A glutamate on a helix, flanked by valine and leucine and lying near the edge of a strand, marks this site on probable prefoldin subunit 6 from Neocopepoda. The binder is a nanobody, numbered sequentially along its chain rather than by an antibody scheme. All structures and effects on binding here are computed from a model's view of the interface, not measured.

Target sequence: MNAVEKLQKEFQESAEKLQTIQKDYSKALADRQTLDSQLNENRQVKEELDRAPKDCKIYKLIGPALVTQDLTEAKANVEKRIDYISGELKRKDDYLKALDKKQNEASEKMVEVQQKLQKMRSA

Starting nanobody: QVQLQESGGGLVQPGGSLRLSCAASGTDYKMNVAGWYRQAPGKERELVASILGGILIKYAESVEGRFTISRDNVKNTLYLQMNSLKPEDTAMYYCRDSSSGSWGQGTQVTVSS

Folding the sequences together gives this model.
């Protein structure tokens, strides 16, 4: 009686943990997709700046106004953004790997508890 | 894959204005790094104007102050407003999306008295 109730509680706790992990994984995956899109865009901006003729006029949009932008500074700023986003992607990938490990552990525990419950009902 | 379609070209007198449009299909919002290029007979294709990530804008010196590039993200359309047109602006104008590397078919602009 107490043994069956204990196992049922453990199963429910593992299922709730797994549901939380799956929710966190979905959120992190969406964040990663956003970071990846931002990285690709900034790499394209860098390529276009690298191809710009020296006499090309470059402007930065600040509110409704266009302000002259130095080409060298524009390149340096985009490179800093690329580096930052690349670091955030690595953090997100590491986090996703950790969630995957936790998901596997929770799933294995649910199977283990289910098997114990099944043996008790078959006996 | 992005498909680009230019429109709005034509024949106009010196000092006139034209507005070019470039509609993108196949992707909704990938024209964040895009621009206009032109090629006159016997010349190489050259940059006219580009939008770079929504914050930076690039203009060729020859069109600065006369042409304005803009984008409508809802319609996924790139525009080039061309004012004070000169005979030297006569060319085939092409839209390019840098992310996909796609080019449009081109639209002819002819400035002649």
């Amino acid at each position: 009686m107490n043994a069956v109730e204990k196992l049922q509680k453990e199963f429910q706790e593992s299922a709730e943990k797994l549901q939380t992990i799956q929710k966190d994984y979905s959120k992190a995956l969406a964040d990663r997709q956003t970071l990846d899109s931002q990285l690709n865009e900034n790499r394209q901006v860098k390529e276009e700046l690298d191809r710009a003729p020296k006499d090309c006029k470059i402007y930065k949009l600040i509110g409704p106004a266009l302000v002259t932008q130095d080409l060298t500074e524009a390149k340096a700023n985009v490179e800093k953004r690329i580096d930052y986003i690349s670091g955030e992607l690595k953090r997100k990938d590491d986090y996703l790997k950790a969630l995957d490990k936790k998901q596997n552990e929770a799933s294995e525990k649910m199977v283990e508890v289910q098997q114990k419950l099944q043996k008790m009902r078959s006996a | 894959q992005v498909q680009l379609q230019e429109s709005g070209g034509g024949l106009v007198q010196p000092g006139g204005s034209l507005r070019l449009s470039c509609a993108a299909s196949g992707t909704d919002y990938k024209m964040n790094v895009a621009g206009w290029y032109r090629q006159a007979p016997g010349k190489e294709r050259e940059l006219v104007a580009s939008i770079l990530g929504g914050i930076l804008i690039k203009y060729a010196e020859s069109v600065e102050g006369r042409f304005t590039i803009s984008r409508d993200n809802v319609k996924n359309t790139l525009y080039l407003q061309m004012n004070s047109l000169k005979p030297e602006d006569t060319a085939m104008y092409y839209c390019r999306d840098s992310s996909s590397g796609s080019w449009g078919q081109g639209t002819q602009v002819t400035v002649s008295s």

At the start, the target's E48 forms salt bridges with binder K58 and R96 and a hydrogen bond with binder S98. In CDR2, the backbone of I55, I57 and Y59 pairs with the target strand at L61, Y59 and K57, respectively. Each round makes swaps in the template, meaning the best design so far.

Round 1 combines G53F in CDR2 with S99D in CDR3. The glycine grazes target E41 and V45, and the serine grazes target Q44. Computed binding goes down sharply, and the model cannot place the nanobody reliably. A ring may crowd the helix, or an aspartate may be repelled by its acidic face.

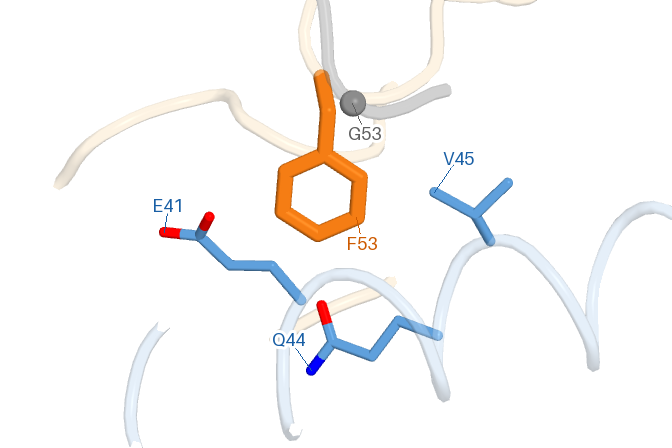
G53F near target E41, Q44 and V45, with the old side chain gray, the new one orange and target residues blue. The close-ups each come from a single predicted structure, whose polar contacts are dashed; a bond that most other predictions lack is treated as absent in the text.

Round 2 pairs N32T in CDR1 with S99M. N32 rests against target E41 and hydrogen-bonds to it, while S99 only brushes target Q44. The result is a predicted gain, and both swaps enter the template. T32 keeps the hydrogen bond, M99 lies along target N40, E41 and Q44, and the binder's framework Y37 gains a hydrogen bond to target E48. Methionine's longer reach plausibly helps, though neither swap is tested alone.

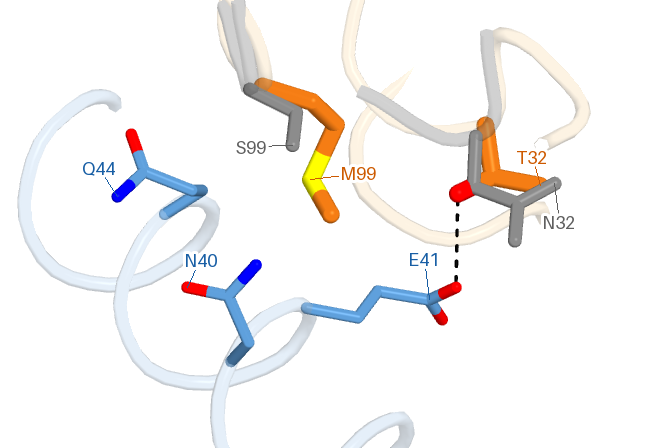
S99M and N32T beside target N40, E41 and Q44.

Round 3 tries G54F in CDR2 and S98P in CDR3. G54 just reaches target L61, and S98 sits against target E48, donating a hydrogen bond. The predicted loss is large, with no dependable complex. Proline may distort CDR3, or phenylalanine may be too bulky for the CDR2 turn.

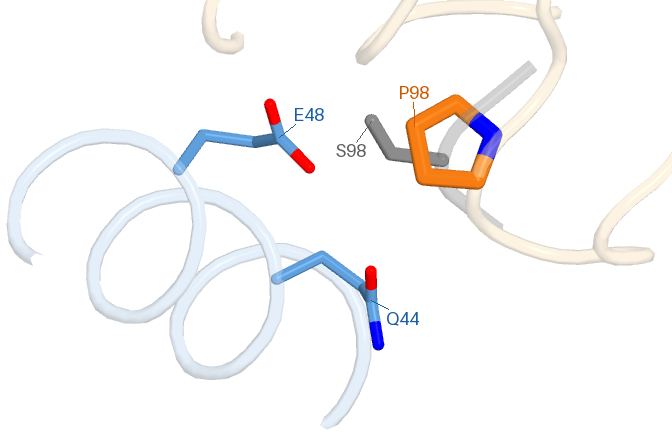
S98P with target Q44 and E48.

Round 4 makes L52K and Y59R, both in CDR2. L52 covers target V45, E48 and L49, while binder Y59 pairs with the backbone of target K57 and leans on target Y59. Computed binding goes down steeply, and the pose becomes uncertain. Burying lysine against valine and leucine is probably costly, as may be placing arginine near target K57.

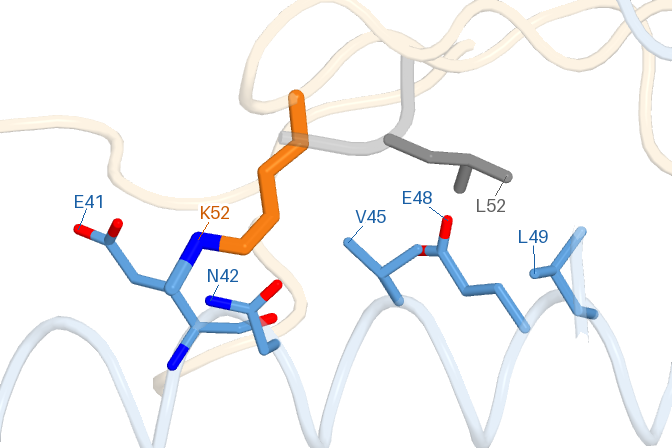
L52K among target E41, N42, V45, E48 and L49.

Round 5 brings Y59H and S98V, replacing the ring that meets target Y59 and the hydroxyl that bonds to target E48. Computed binding goes down. H59 keeps the backbone bond to target K57 but loses the tyrosine contact. V98 still touches target E48, yet that glutamate loses its hydrogen bond with binder Y37 and its salt bridge with binder R96. Either disturbance could explain the loss.

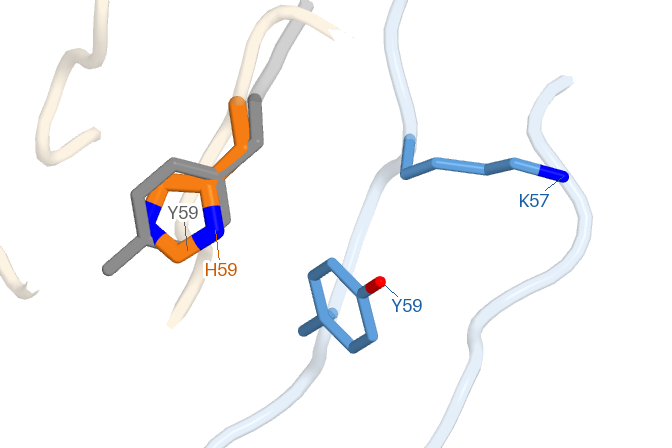
Y59H beside target K57 and Y59.

Round 6 joins V33I in CDR1 to L52A. V33 contacts target Q44, and L52 spans target V45, E48 and L49. A large predicted loss follows, without a trustworthy pose. Alanine likely leaves the hydrophobic patch uncovered, although the larger residue at 33 could also interfere.

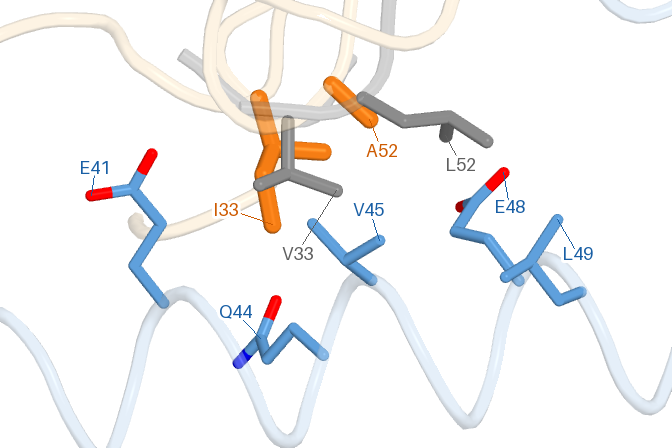
V33I and L52A facing target E41, Q44, V45, E48 and L49.

Round 7 tests L52F and G53S, where leucine lies on that patch and glycine skims target E41 and V45. Computed binding goes down a long way. F52 reaches the same residues as leucine, and S53 adds a hydrogen bond to target E41, but binder V33 loses target Q44. The contacts hardly explain so large a drop; the extra bulk may shift the nanobody against the helix.

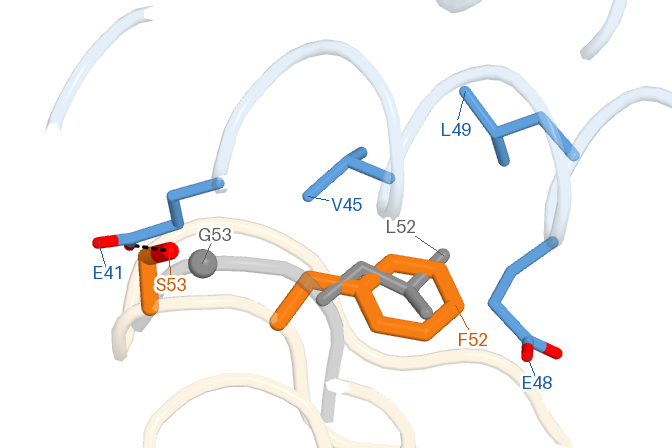
L52F and G53S against target E41, V45, E48 and L49.

Round 8 uses L52T and Y59W, changing the leucine over target V45 and L49 and the ring against target Y59. The predicted loss is large, and the model finds no convincing placement. Threonine may be too short and polar for the patch, and tryptophan may fit poorly beside the strand.

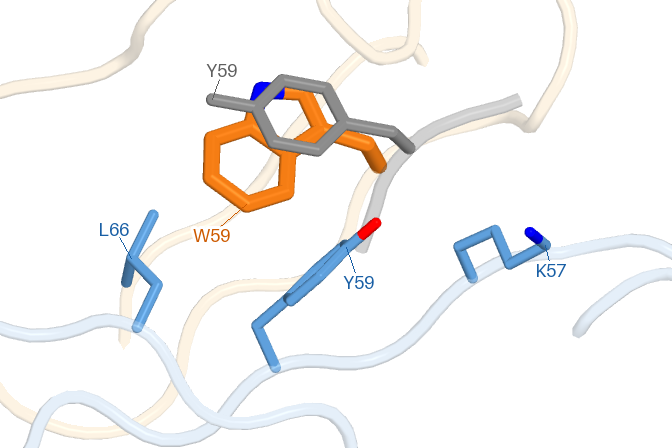
Y59W near target K57, Y59 and L66.

Round 9 introduces I57R and Y59Q, at binder positions whose backbones pair with target Y59 and K57, respectively. Computed binding goes down heavily, leaving the arrangement unresolved. Both new residues could still make backbone bonds, so the trouble may be the loss of nonpolar side chains that support the pairing.

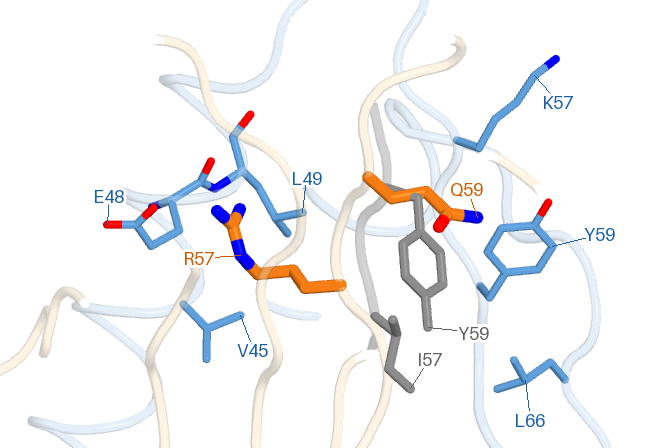
I57R and Y59Q laid onto the earlier design's pose, with target residues including K57, Y59 and L66.

Round 10 applies L52I and G53H to the leucine on target V45, E48 and L49 and the glycine near target E41. It gives a large predicted loss and no reliable structure. Isoleucine preserves hydrophobicity, which suggests a problem of shape, from its branching or from histidine's bulk.

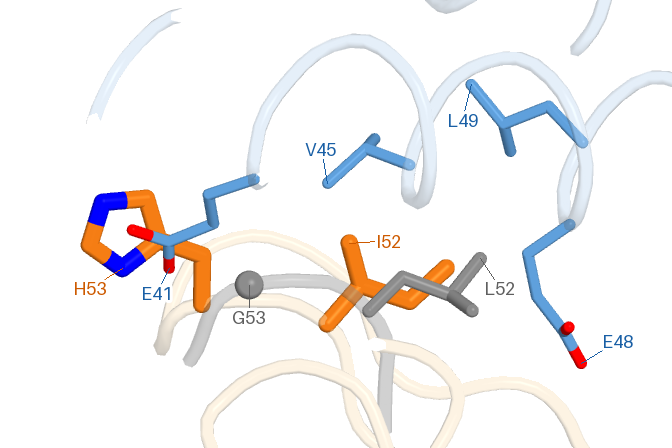
L52I and G53H with target E41, V45, E48 and L49.

Round 11 couples T32S with L56K in CDR2. T32 hydrogen-bonds to target E41, and L56 lies against target K60. Computed binding goes down sharply, and the new contacts cannot be trusted. Repulsion between lysines is a plausible cause, though losing threonine's methyl group may contribute.

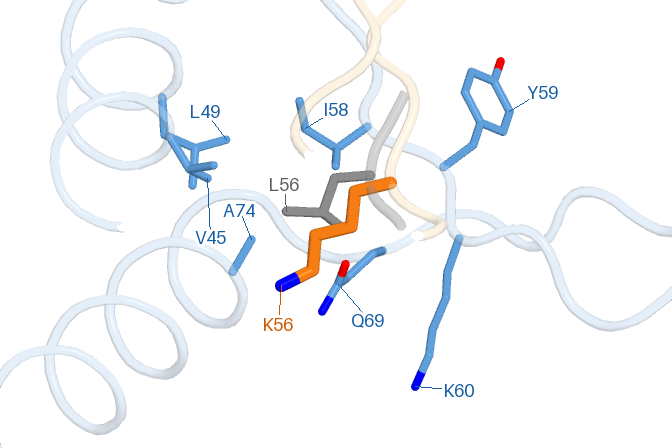
L56K amid target V45, L49, I58, Y59, K60, Q69 and A74.

Round 12 makes L52I together with R96I in CDR3. L52 sits on the helix patch, while R96 forms a salt bridge with target E48 but also lies near the like charge of target R51. The predicted loss is large, with no settled pose. Any relief of repulsion seems outweighed by removing the salt bridge, reshaping position 52, or both.

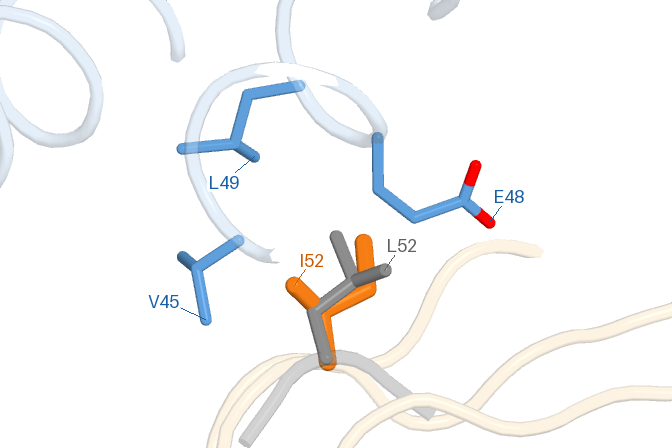
L52I over target V45, E48 and L49.

Round 13 tries L52M and G53T, again replacing the leucine across target V45, E48 and L49 and the glycine that grazes target E41 and V45. Computed binding goes down. M52 keeps leucine's partners and T53 meets target E41, while the binder's framework E64 stops resting on target Y59. Flexible methionine may follow the patch tolerably, but the pair seems to fit less well.

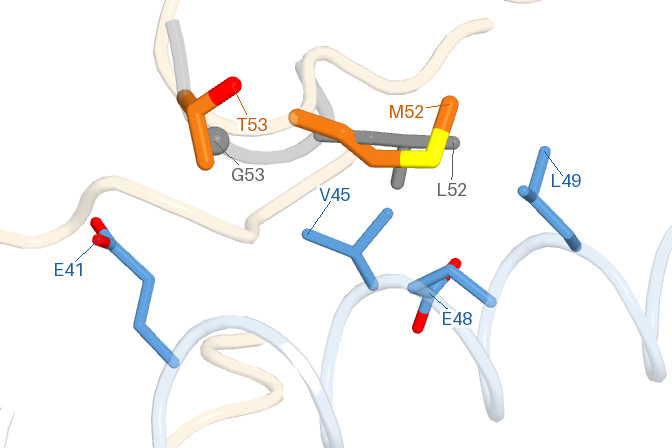
L52M and G53T beside target E41, V45, E48 and L49.

Round 14 alters the CDR2 turn with G54P and I55D. G54 brushes target L61, while I55 bonds to that residue's backbone and contacts target K60. Computed binding goes up, and both swaps are carried forward. D55 keeps isoleucine's contacts, and P54 only skims target E41 and L61, so the contacts offer little explanation. Proline may steady the turn, and aspartate may suit the nearby lysine, although no salt bridge appears.

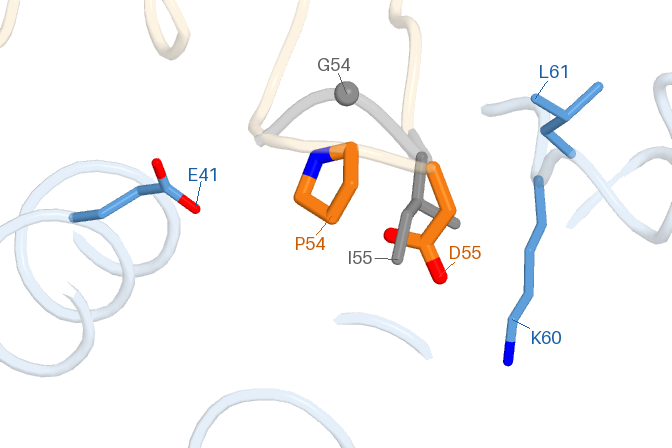
I55D and G54P near target E41, K60 and L61.

Round 15 combines K58I in CDR2 with S98A. K58 forms a salt bridge with target E48, hydrogen-bonds to its backbone and touches target C56; S98 also hydrogen-bonds to E48. The outcome is a predicted gain, and this variant becomes the template. Binder I58 now meets target I58, and A98 nestles against target Q44 and E48, while binder I57 loses target L66. New nonpolar contact may outweigh the surrendered polar bonds, which must compete with water.

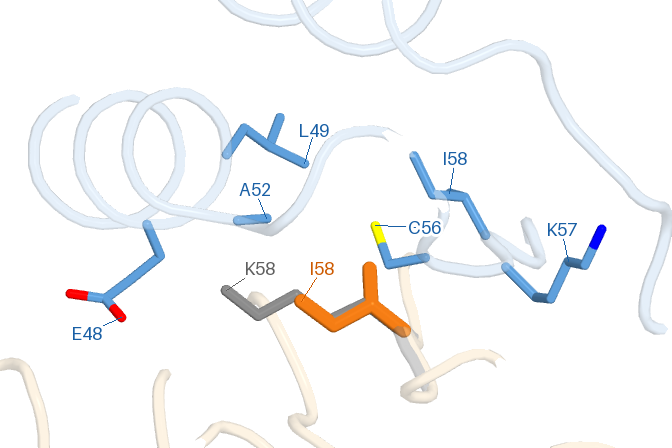
K58I among target E48, L49, A52, C56, K57 and I58.

Round 16 tests T32P and P54S. In this template T32 both touches and hydrogen-bonds to target E41, and P54 lightly contacts target E41 and L61. Computed binding holds about level, so the template stays. P32 touches E41 without the hydrogen bond, and S54 remains peripheral. Unless the swaps offset each other, neither that bond nor proline at 54 seems essential.

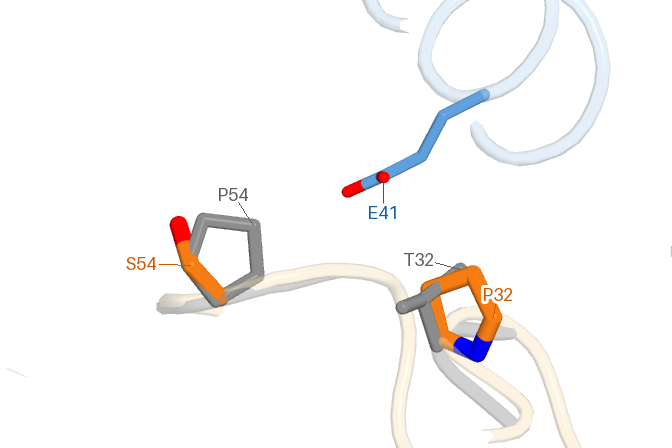
T32P and P54S with target E41.

Round 17 pairs L56I with A98S, where leucine contacts target K60 and alanine contacts target Q44 and E48. Computed binding is essentially unchanged, and neither swap is kept. I56 only grazes its target neighbours, including V45, L49 and V78. S98 restores the hydrogen bond to target E48, and binder I57 regains target L66. Small gains and losses may cancel.

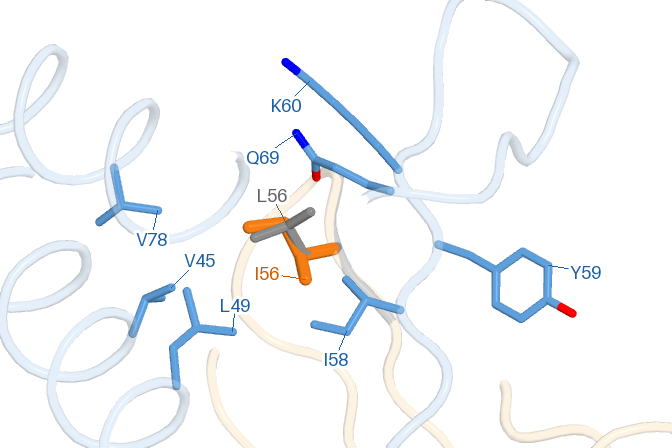
L56I surrounded by target V45, L49, I58, Y59, K60, Q69 and V78.

Round 18 puts L56D and A98T at the same positions, facing target K60 and target Q44 and E48. The predicted loss is large. D56 makes only glancing contact with target Y59, K60 and Q69, although T98 hydrogen-bonds to target E48 and binder I58 gains target C56. A carboxylate is probably ill suited to these partly hydrophobic surroundings, and branching at 98 may add strain.

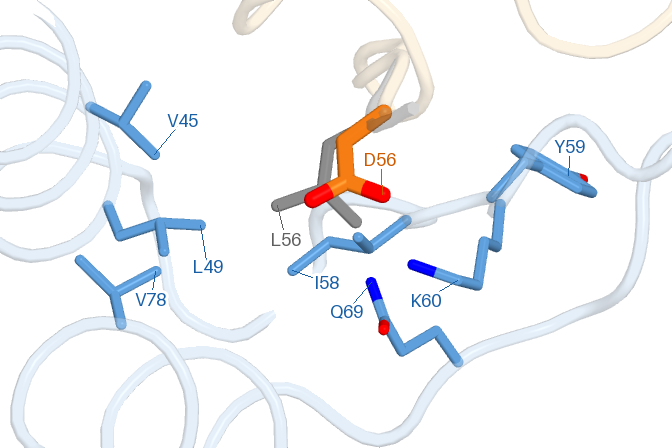
L56D amid target V45, L49, I58, Y59, K60, Q69 and V78.

Round 19 makes V33S and L56N, replacing side chains that rest on target Q44 and K60, respectively. Computed binding goes down. Both new residues make only faint contacts, and the hydrogen bonds from binder T32 to target E41 and binder Y37 to target E48 disappear. Binder D55 and I58 gain contact with target L61 and C56, but this apparently does not repay the lost nonpolar surface and polar bonds.

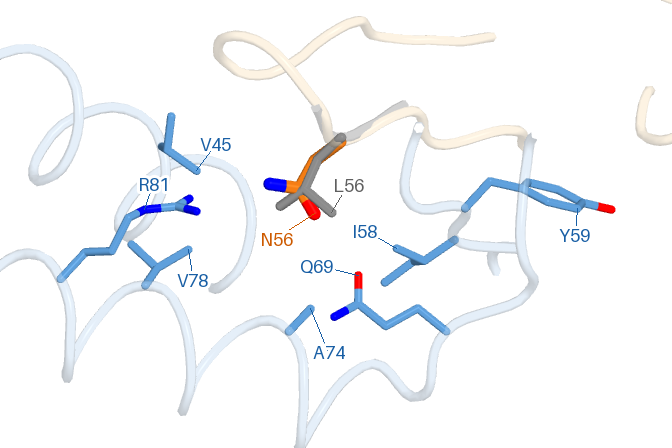
L56N near target V45, I58, Y59, Q69, A74, V78 and R81.

The best design overall is the template from round 15, carrying N32T, G54P, I55D, K58I, S98A and S99M. It shows a large predicted gain over the start, and its interface is modelled with confidence.

Final nanobody: QVQLQESGGGLVQPGGSLRLSCAASGTDYKMTVAGWYRQAPGKERELVASILGPDLIIYAESVEGRFTISRDNVKNTLYLQMNSLKPEDTAMYYCRDAMSGSWGQGTQVTVSS

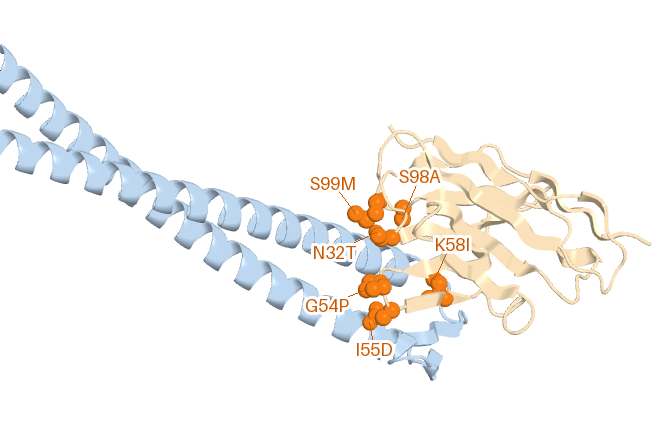
The whole final complex, with the target pale blue, the binder pale orange and side chains that differ from the start as orange spheres.

The predictions favor a binder that pairs with the target's strand while covering the neighbouring helix. Because the swaps all come in pairs, preferences at single positions are inferences. CDR2 carries much of the interface, with backbone bonds from 55, 57 and 59, tyrosine at 59 against target Y59, and leucine at 52 over target V45, E48 and L49, with glycine beside it at 53. Aliphatic side chains suit binder positions 56 to 58, whereas the turn accepts proline or serine at 54 and aspartate at 55.

Along the helix, the favored design holds target E48 with binder R96 and Y37 and keeps a small alanine or serine at 98. Binder V33 meets target Q44, threonine or proline at 32 meets target E41, and a long methionine at 99 lies across both. The predictions argue against replacing binder L52 or Y59, enlarging G53, putting a charged or polar residue at 56, or placing proline or a branched side chain at 98. An added hydrogen bond to the target's glutamates does not ensure a predicted gain, and a close fit of mostly nonpolar side chains appears to matter more.